The target was a protein annotated as calpastatin, possibly a single domain of it, and the binder was a 79-residue minibinder.

Target sequence: MAPANKTSCDAAVDKFNLERFVQAQDTRGVYEKALAELKAGQKKGHWMWYIFPQIAGLGKSAIAQKFAISSQEEAQAYLEHKVLGARLLEVTRVVADGPAASVEDLMKGMPIDALKLQSSMTLFAHVSEDEVFKQVLDRYFGGEDTATMNILVKE

Starting binder: SIEGMSREALDKFGYLLIEKARPSDEVERLLYVIDEYAEQDPAEETPETRRRYFRAIERELRKLKDDPEVMAALREALQ

Backbone model:
Amino acid sequence: MAPANKTSCDAAVDKFNLERFVQAQDTRGVYEKALAELKAGQKKGHWMWYIFPQIAGLGKSAIAQKFAISSQEEAQAYLEHKVLGARLLEVTRVVADGPAASVEDLMKGMPIDALKLQSSMTLFAHVSEDEVFKQVLDRYFGGEDTATMNILVKE
Amino acid sequence: SIEGMSREALDKFGYLLIEKARPSDEVERLLYVIDEYAEQDPAEETPETRRRYFRAIERELRKLKDDPEVMAALREALQ
Repeated sequence: MAPANKTSCDAAVDKFNLERFVQAQDTRGVYEKALAELKAGQKKGHWMWYIFPQIAGLGKSAIAQKFAISSQEEAQAYLEHKVLGARLLEVTRVVADGPAASVEDLMKGMPIDALKLQSSMTLFAHVSEDEVFKQVLDRYFGGEDTATMNILVKE
Repeated sequence: SIEGMSREALDKFGYLLIEKARPSDEVERLLYVIDEYAEQDPAEETPETRRRYFRAIERELRKLKDDPEVMAALREALQ
């Protein structure tokens, strides 16, 4: 009754290659820098691709495509990942509760970064019971990213 | 003279920077201007808008001209 399927599940197959995010965030102190900047209320570095990932089909660059989330199933796996899920919830709560008066202030007036945040929060609000993603959307955007929702509906 | 690079070569350069270059404010800003250009609609590109983006990329790249990892990534992207 202990089927071989338990061993296959315990082999921890990373079928989405979530390791790409762990590597990007752990290499060169990226996660710690992003967290510190968000706590201070102003983004300085250029790390949106791997800290606030978007659904595939939005970003055009090879960099954006490398760090795109392929599906709702990958987004769920990302949240369930012991490192990545905890980190995403941590940075999202910092943004939801943080000192920046507006997303323009948080992103130093860079509209592309604001759009990436809205898209990422829309994706994870769709697959999570945690209200923090919706709190960021309500605080800074007044709603979801329709481009993201259009892609998710077609799954 | 990077202005002759294809969009594909610039995207490859961006990928190689993420994989191989030591992080710095200068590398991250270079990645940002590359990504900003990549997100522009190719159908709406004019010679003037392309020149503006490539001047911005070149300005950021000049700050890194002595960085061997950045220059190696550039050479690889041009192959």

The site on the target included a loop from L58 to S61, the helix continuing from A62 to K66, and a neighbouring surface formed by H46, W49, I112, D113 and K116, with T27 and R28 to one side. The binder met it with its first two helices and the loop between them.

All structures and binding outcomes here were computed, and none was measured in an experiment. Each candidate carried one swap in the binder and was compared with its parent, the best design up to that point.

The first candidate, E39K, reversed a charge on the binder's second helix. The glutamate had rested against target G59 and K60 and hydrogen-bonded to the backbone of K60 and S61. With lysine present, the binder's hold was predicted to loosen, and the starting design remained the parent. No reliable bound structure emerged, but lysine cannot accept hydrogen bonds as glutamate does, and its charge may have been unwelcome near target K60 and K116.

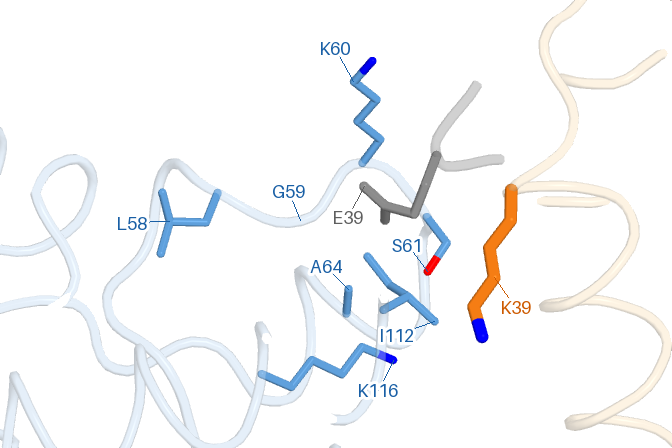
E39K beside target G59, K60, S61 and K116, with the old side chain in gray, the new one in orange and target residues in blue. Here and below, any dashes link polar atoms that lie close in one sampled model; the text follows the consensus of the predictions, so the two can differ.

D35I replaced a second-helix aspartate that lay against target W49, hydrogen-bonded to W49 and S61, and formed a salt bridge with K116. Compared with the parent, its modelled binding was judged worse. The variant could not be placed on the target with confidence. Isoleucine offers neither charge nor side-chain hydrogen bonds, so it probably left the aspartate's polar partners unsatisfied.

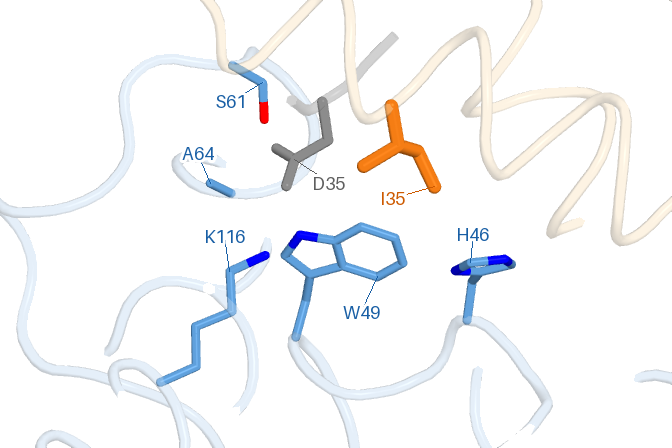
D35I with target W49, S61 and K116.

K20Y put an aromatic ring near the end of the first helix, where the lysine had made a backbone hydrogen bond to target R28. Incorporating it left predicted affinity about the same, and it was not kept. The tyrosine found no steady partner, although binder P23 now touched target T27 and binder D25 paired with target K33. The side chain at position 20 seemed to contribute little.

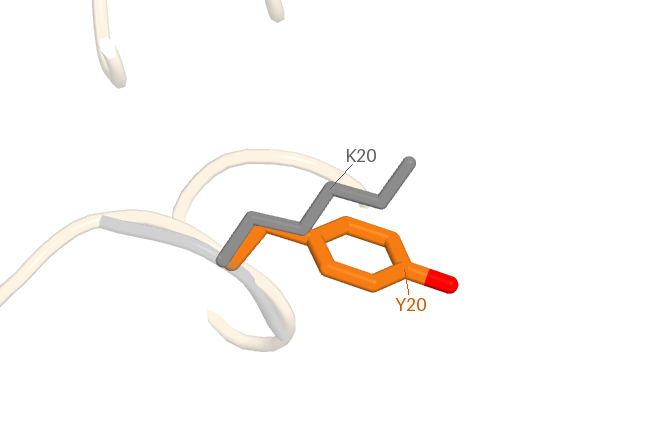
K20Y, with the old binder laid onto the new pose and no target residue near enough to draw.

D11Q exchanged a first-helix aspartate, which simply leaned on target A62, for a longer, neutral amide. The swap was expected to improve binding greatly, and this candidate became the parent. Q11 hydrogen-bonded to target Q65 and to the backbone of K60 and A62, while packing against S61 and A62. Binder Y15 also gained a hydrogen bond to target Q65, and binder P23 and D25 engaged target T27 and K33, respectively. Glutamine's extra reach and its ability to both donate and accept hydrogen bonds likely suited this stretch of backbone.

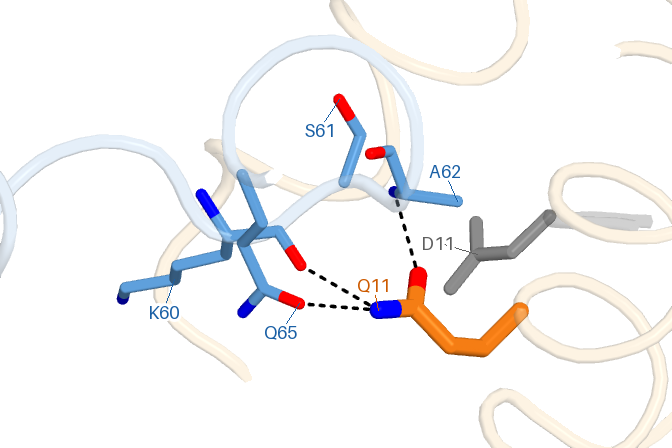
D11Q with target K60, S61, A62 and Q65.

E36Q removed the charge from a second-helix glutamate that only grazed target M110 and I112. With this swap in place, the modelled hold tightened substantially, making D11Q/E36Q the parent. Q36 settled against target I112, and binder E28 and E39 gained packing on target H46 and G59, respectively, while binder Y32 gave up its contacts with target M110 and I112. A neutral amide is probably easier than a carboxylate to tuck beside a hydrophobic patch, especially with the target's acidic D113 nearby.

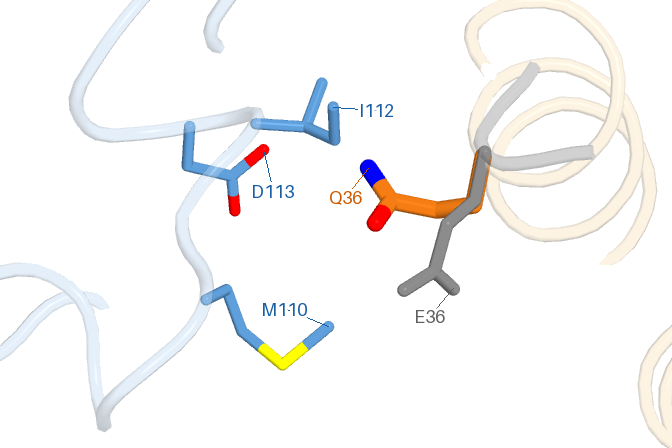
E36Q with target M110, I112 and D113.

E39D shortened an acidic side chain by one carbon. In this parent, the glutamate touched target G59 and I112, hydrogen-bonded to the K60 backbone and formed a salt bridge with K116. The variant's computed binding was judged worse than the parent's. Aspartate retained only the backbone bond, and binder E28 came away from target H46. Negative charge alone was apparently insufficient without the length to reach both the loop and the lysine.

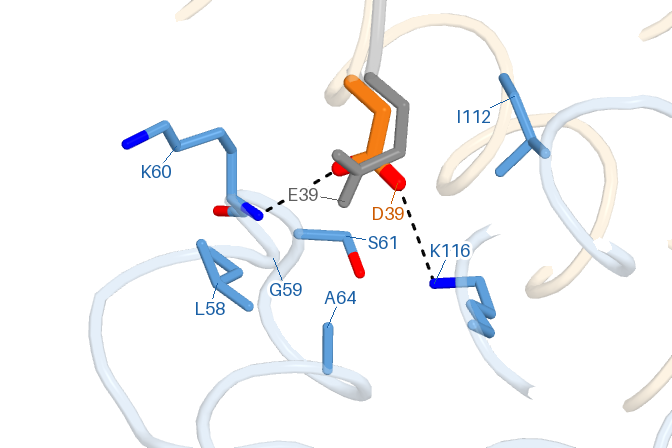
E39D with target G59, K60, I112 and K116.

R29I placed a branched hydrophobic residue on the second helix, where arginine had lain against target H46. Incorporating it reduced predicted affinity. Isoleucine hardly reached the histidine, and a new hydrogen bond from binder E39 to the target's S61 backbone did not make up the difference. Arginine's long, flexible chain may have been useful here as a packing surface.

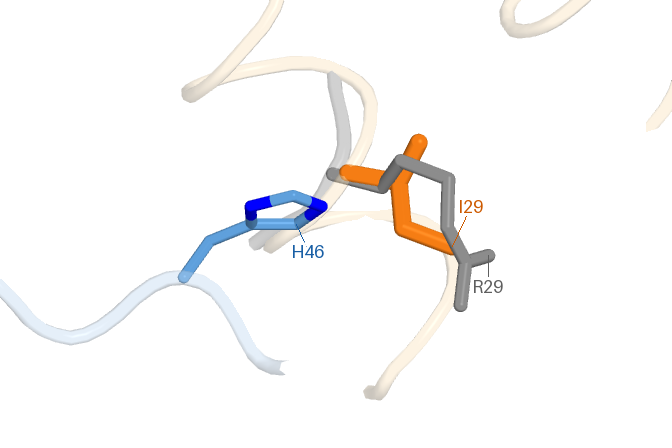
R29I beside target H46.

D35S substituted a small hydroxyl side chain for the aspartate that packed against and hydrogen-bonded to target W49 and S61 and paired with K116. It was expected to weaken binding severely. Serine made only glancing contact with target W49, S61 and I63. Binder E28 and Q36 also lost packing, although Y32 and E39 picked up contacts. Serine was probably too short to bridge the aspartate's partners, and it had no charge to offer the lysine.

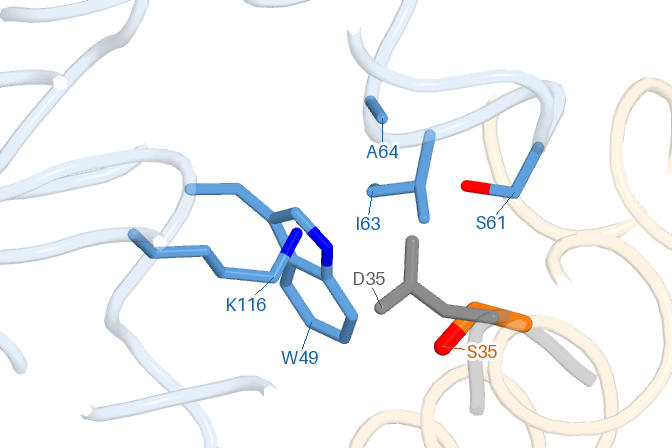
D35S with target W49, S61, I63 and K116.

D35N kept the size of that same aspartate, set among target W49, S61 and K116, but turned its acid into an amide. Against the parent, modelled binding was judged far worse. There was no trustworthy bound arrangement to inspect. Still, because asparagine so closely matches aspartate in shape, the comparison suggested that the charged carboxylate itself mattered.

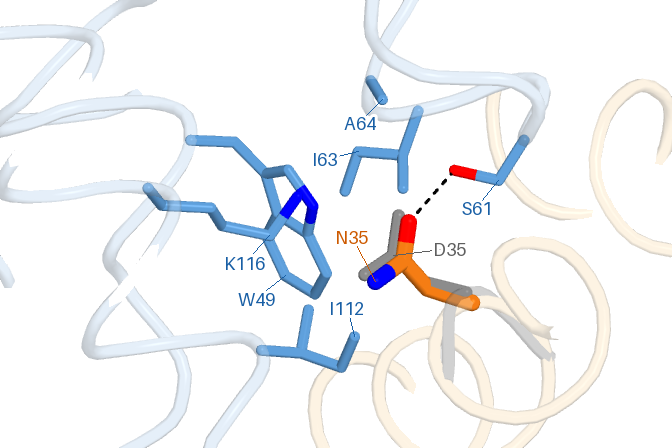
D35N with target W49, S61, I112 and K116.

Y15V trimmed a first-helix tyrosine that rested on target A62 and hydrogen-bonded to Q65. With valine there, the predicted hold loosened sharply. Valine packed against target A62 and K66 but could not supply the hydrogen bond. Binder Q11 lost its bonds to target K60 and Q65, and binder I18 left target A62, while binder P23 and E28 made new contacts elsewhere. The tyrosine may therefore have helped seat the whole first helix.

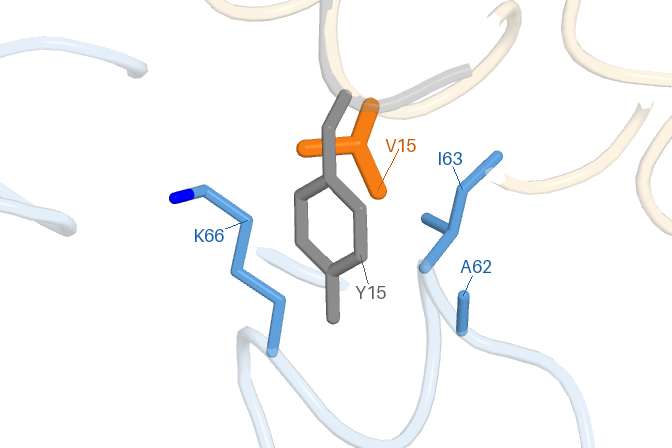
Y15V near target A62, I63 and K66, with the old binder laid onto the new pose.

D35P introduced proline in place of the aspartate linking target W49, S61 and K116. Set beside the parent, this candidate was computed to bind far less well, and its position on the target was uncertain. Like the other replacements here, proline removed the carboxylate. Lacking a backbone amide hydrogen, it may also have disturbed the second helix.

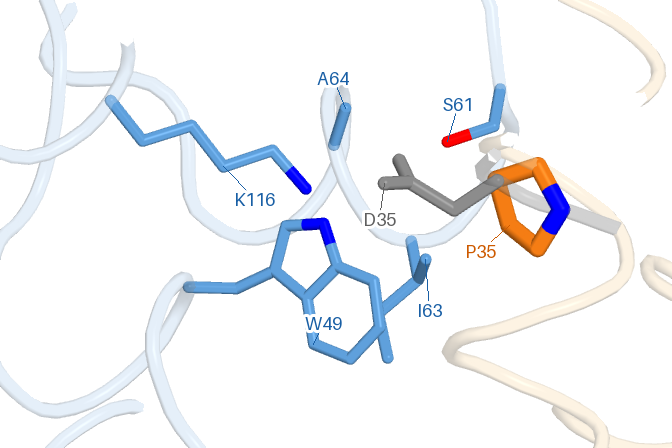
D35P with target W49, S61, A64 and K116.

Q36Y offered a large aromatic side chain where glutamine had packed against target I112. Incorporating it lowered predicted affinity considerably. Tyrosine still touched that isoleucine, and the only contact lost was between binder E28 and target H46. The ring may have fitted awkwardly, but the contacts did not explain so large a drop.

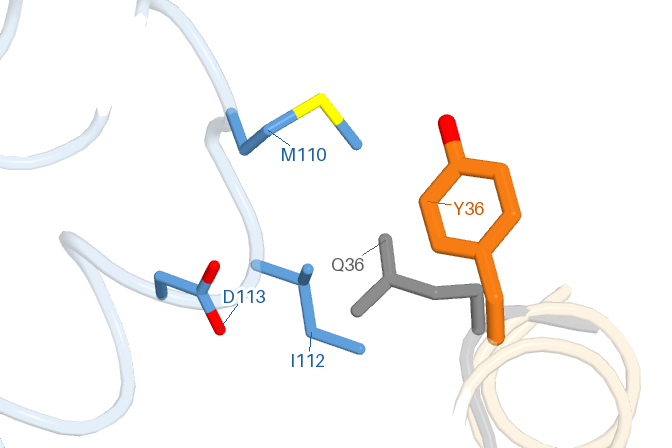
Q36Y with target M110, I112 and D113.

E28Q neutralised a second-helix glutamate that formed a salt bridge with target R28 and lay against H46. The swap was expected to weaken binding. Glutamine gave up both interactions, instead packing against and hydrogen-bonding to target Y50, apparently a poor trade for the charge pair. The same acid-to-amide change had been favoured at binder position 36, where the acid had no salt bridge to lose.

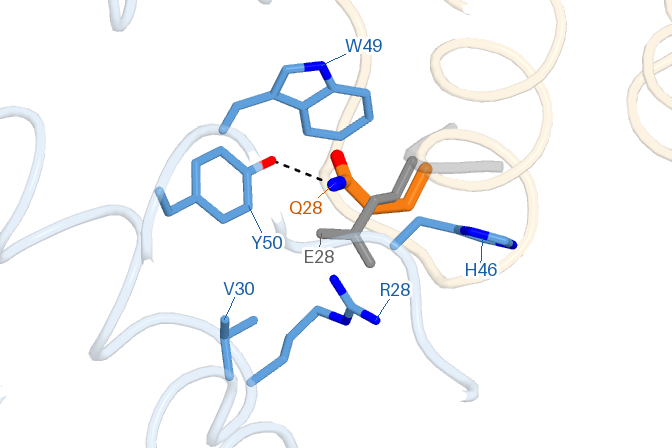
E28Q with target R28, H46 and Y50.

Q36S made the residue resting on target I112 smaller while keeping it polar and neutral. With serine present, the modelled hold became much looser. Serine scarcely brushed the isoleucine, and binder E28 lost its packing on target H46. Taken with glutamate and tyrosine, this suggested that position 36 needed glutamine's size and shape as well as its neutrality.

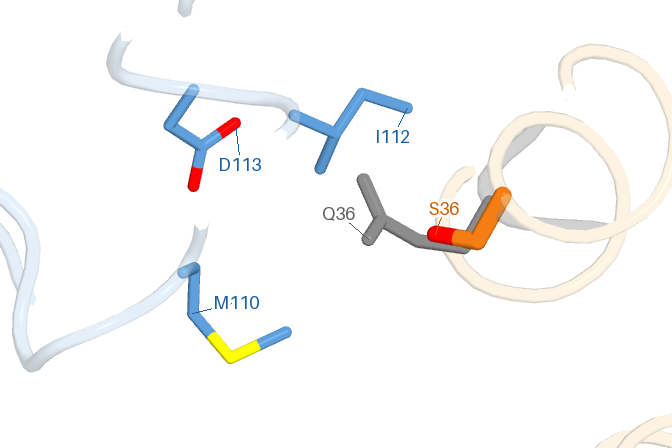
Q36S with target M110, I112 and D113.

S24Y enlarged a serine in the binder's connecting loop that had only marginal contact with target R28. Its predicted binding was judged far worse than the parent's. Tyrosine engaged the arginine no better, while binder P23 lost target T27 and binder Q11 lost its packing on target A62 and its bond to Q65. Extra bulk in the loop may have shifted the first helix, which would explain effects so far from the swap.

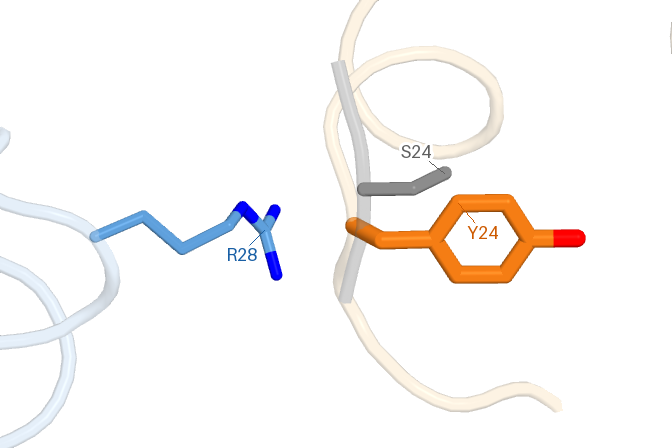
S24Y beside target R28.

A38T added a hydroxyl and a methyl group to a second-helix alanine nestled against target K60 and S61. Incorporating it did not appreciably alter computed affinity, so the parent was retained. Threonine touched the same residues. Binder E39 gained a bond to the target's S61 backbone, while binder Q11 and P23 lost contact with target Q65 and T27, respectively. There seemed to be room for a slightly larger residue, but no net reward.

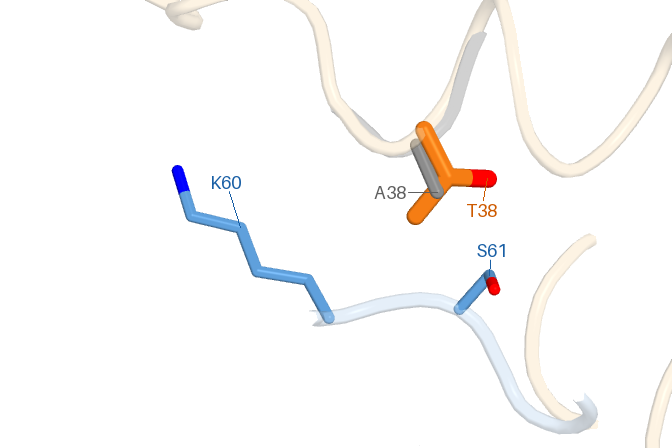
A38T with target K60 and S61.

Y32G removed a second-helix side chain that packed against target H46, W49 and D113 and hydrogen-bonded to D113. It was expected to weaken binding greatly. Glycine was left almost out of reach of target H46 and W49, and binder R29 and Q36 lost their packing too, though E39 gained a bond to the target backbone. The ring had probably both filled this part of the interface and steadied its neighbours.

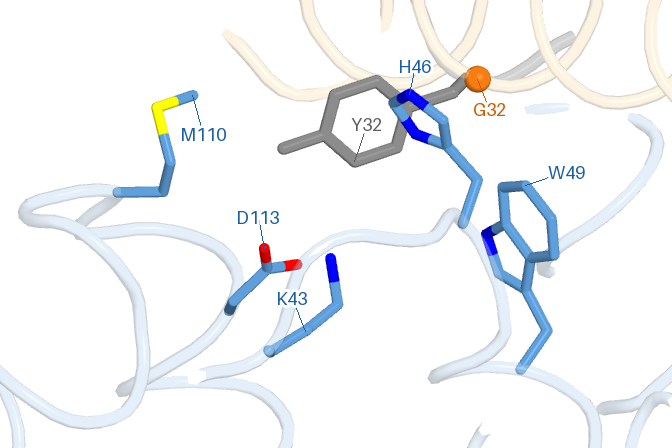
Y32G with target H46, W49, M110 and D113.

Y32I replaced the same tyrosine, lying against target H46, W49 and D113, with a branched aliphatic residue. With isoleucine in place, the predicted hold was far weaker, and no dependable bound structure was obtained. Alongside the glycine result, this implied that hydrophobic bulk alone could not stand in for tyrosine, although neither swap separated the value of the ring from that of its hydroxyl.

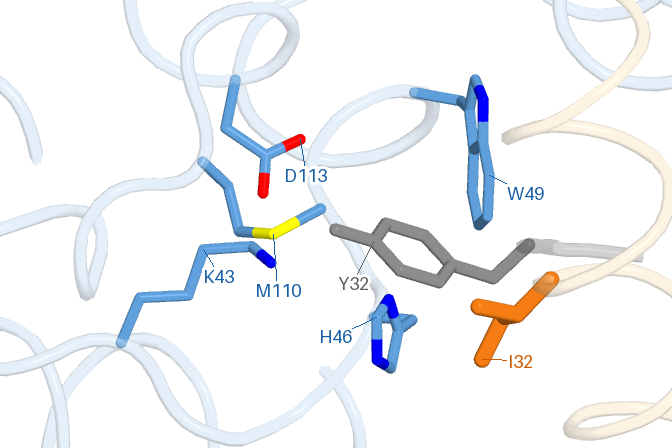
Y32I with target H46, W49, M110 and D113.

E39R put a long, positive side chain in place of the glutamate that contacted target G59, I112, K116 and the K60 backbone. Relative to the parent, modelled binding was judged worse. Arginine hydrogen-bonded to target Q54 and packed against L58 and I112, but the backbone bond and salt bridge were gone. Binder Y32 gained target I112, while binder E28 lost target H46. Together, the lysine, aspartate and arginine variants pointed to a need for both negative charge and reach.

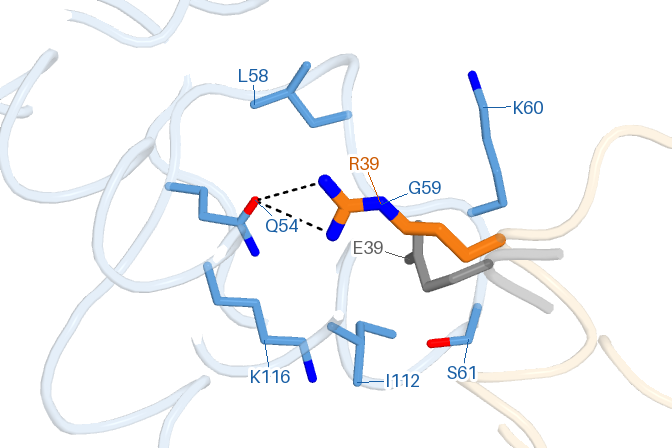
E39R with target Q54, L58, K60, I112 and K116.

The best design overall was D11Q/E36Q, which had a confidently modelled interface and was predicted to bind far better than the starting design.

Its sequence: SIEGMSREALQKFGYLLIEKARPSDEVERLLYVIDQYAEQDPAEETPETRRRYFRAIERELRKLKDDPEVMAALREALQ

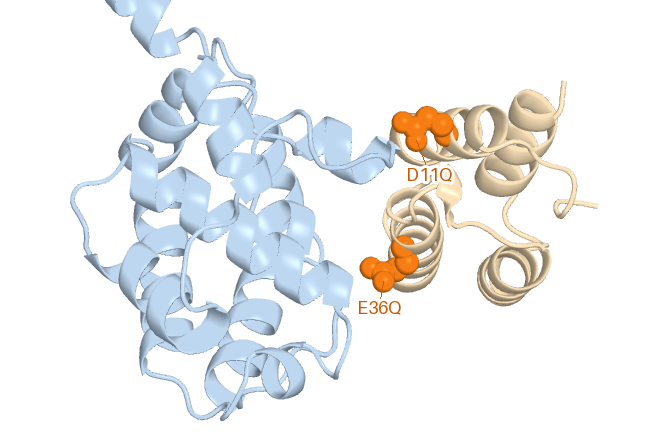
The whole final complex, with the target in pale blue, the binder in pale orange and the changed side chains, Q11 and Q36, as orange spheres.

The predictions favoured a binder whose second helix carried closely matched side chains: aspartate at 35 to join target W49, S61 and K116, tyrosine at 32 against target H46, W49 and D113, and a neutral, medium-length glutamine at 36 on target I112. Glutamates at binder positions 28 and 39 supported these by reaching target R28 and K116, respectively, and arginine at 29 was preferred to isoleucine beside target H46. On the first helix, the favoured residues were glutamine at 11 and tyrosine at 15, which combined packing on target A62 with hydrogen bonds to Q65 and, for the glutamine, the nearby backbone.

Binder positions 20 and 38 each tolerated the one swap tried, without benefit. The changes to avoid, according to the predictions, were removing the acid at 28 or 35, shortening it or reversing its charge at 39, returning to the original acids at 11 or 36, replacing tyrosine 15 or 32 with a smaller residue, making 36 much larger or smaller, and putting a bulky ring in the loop at 24.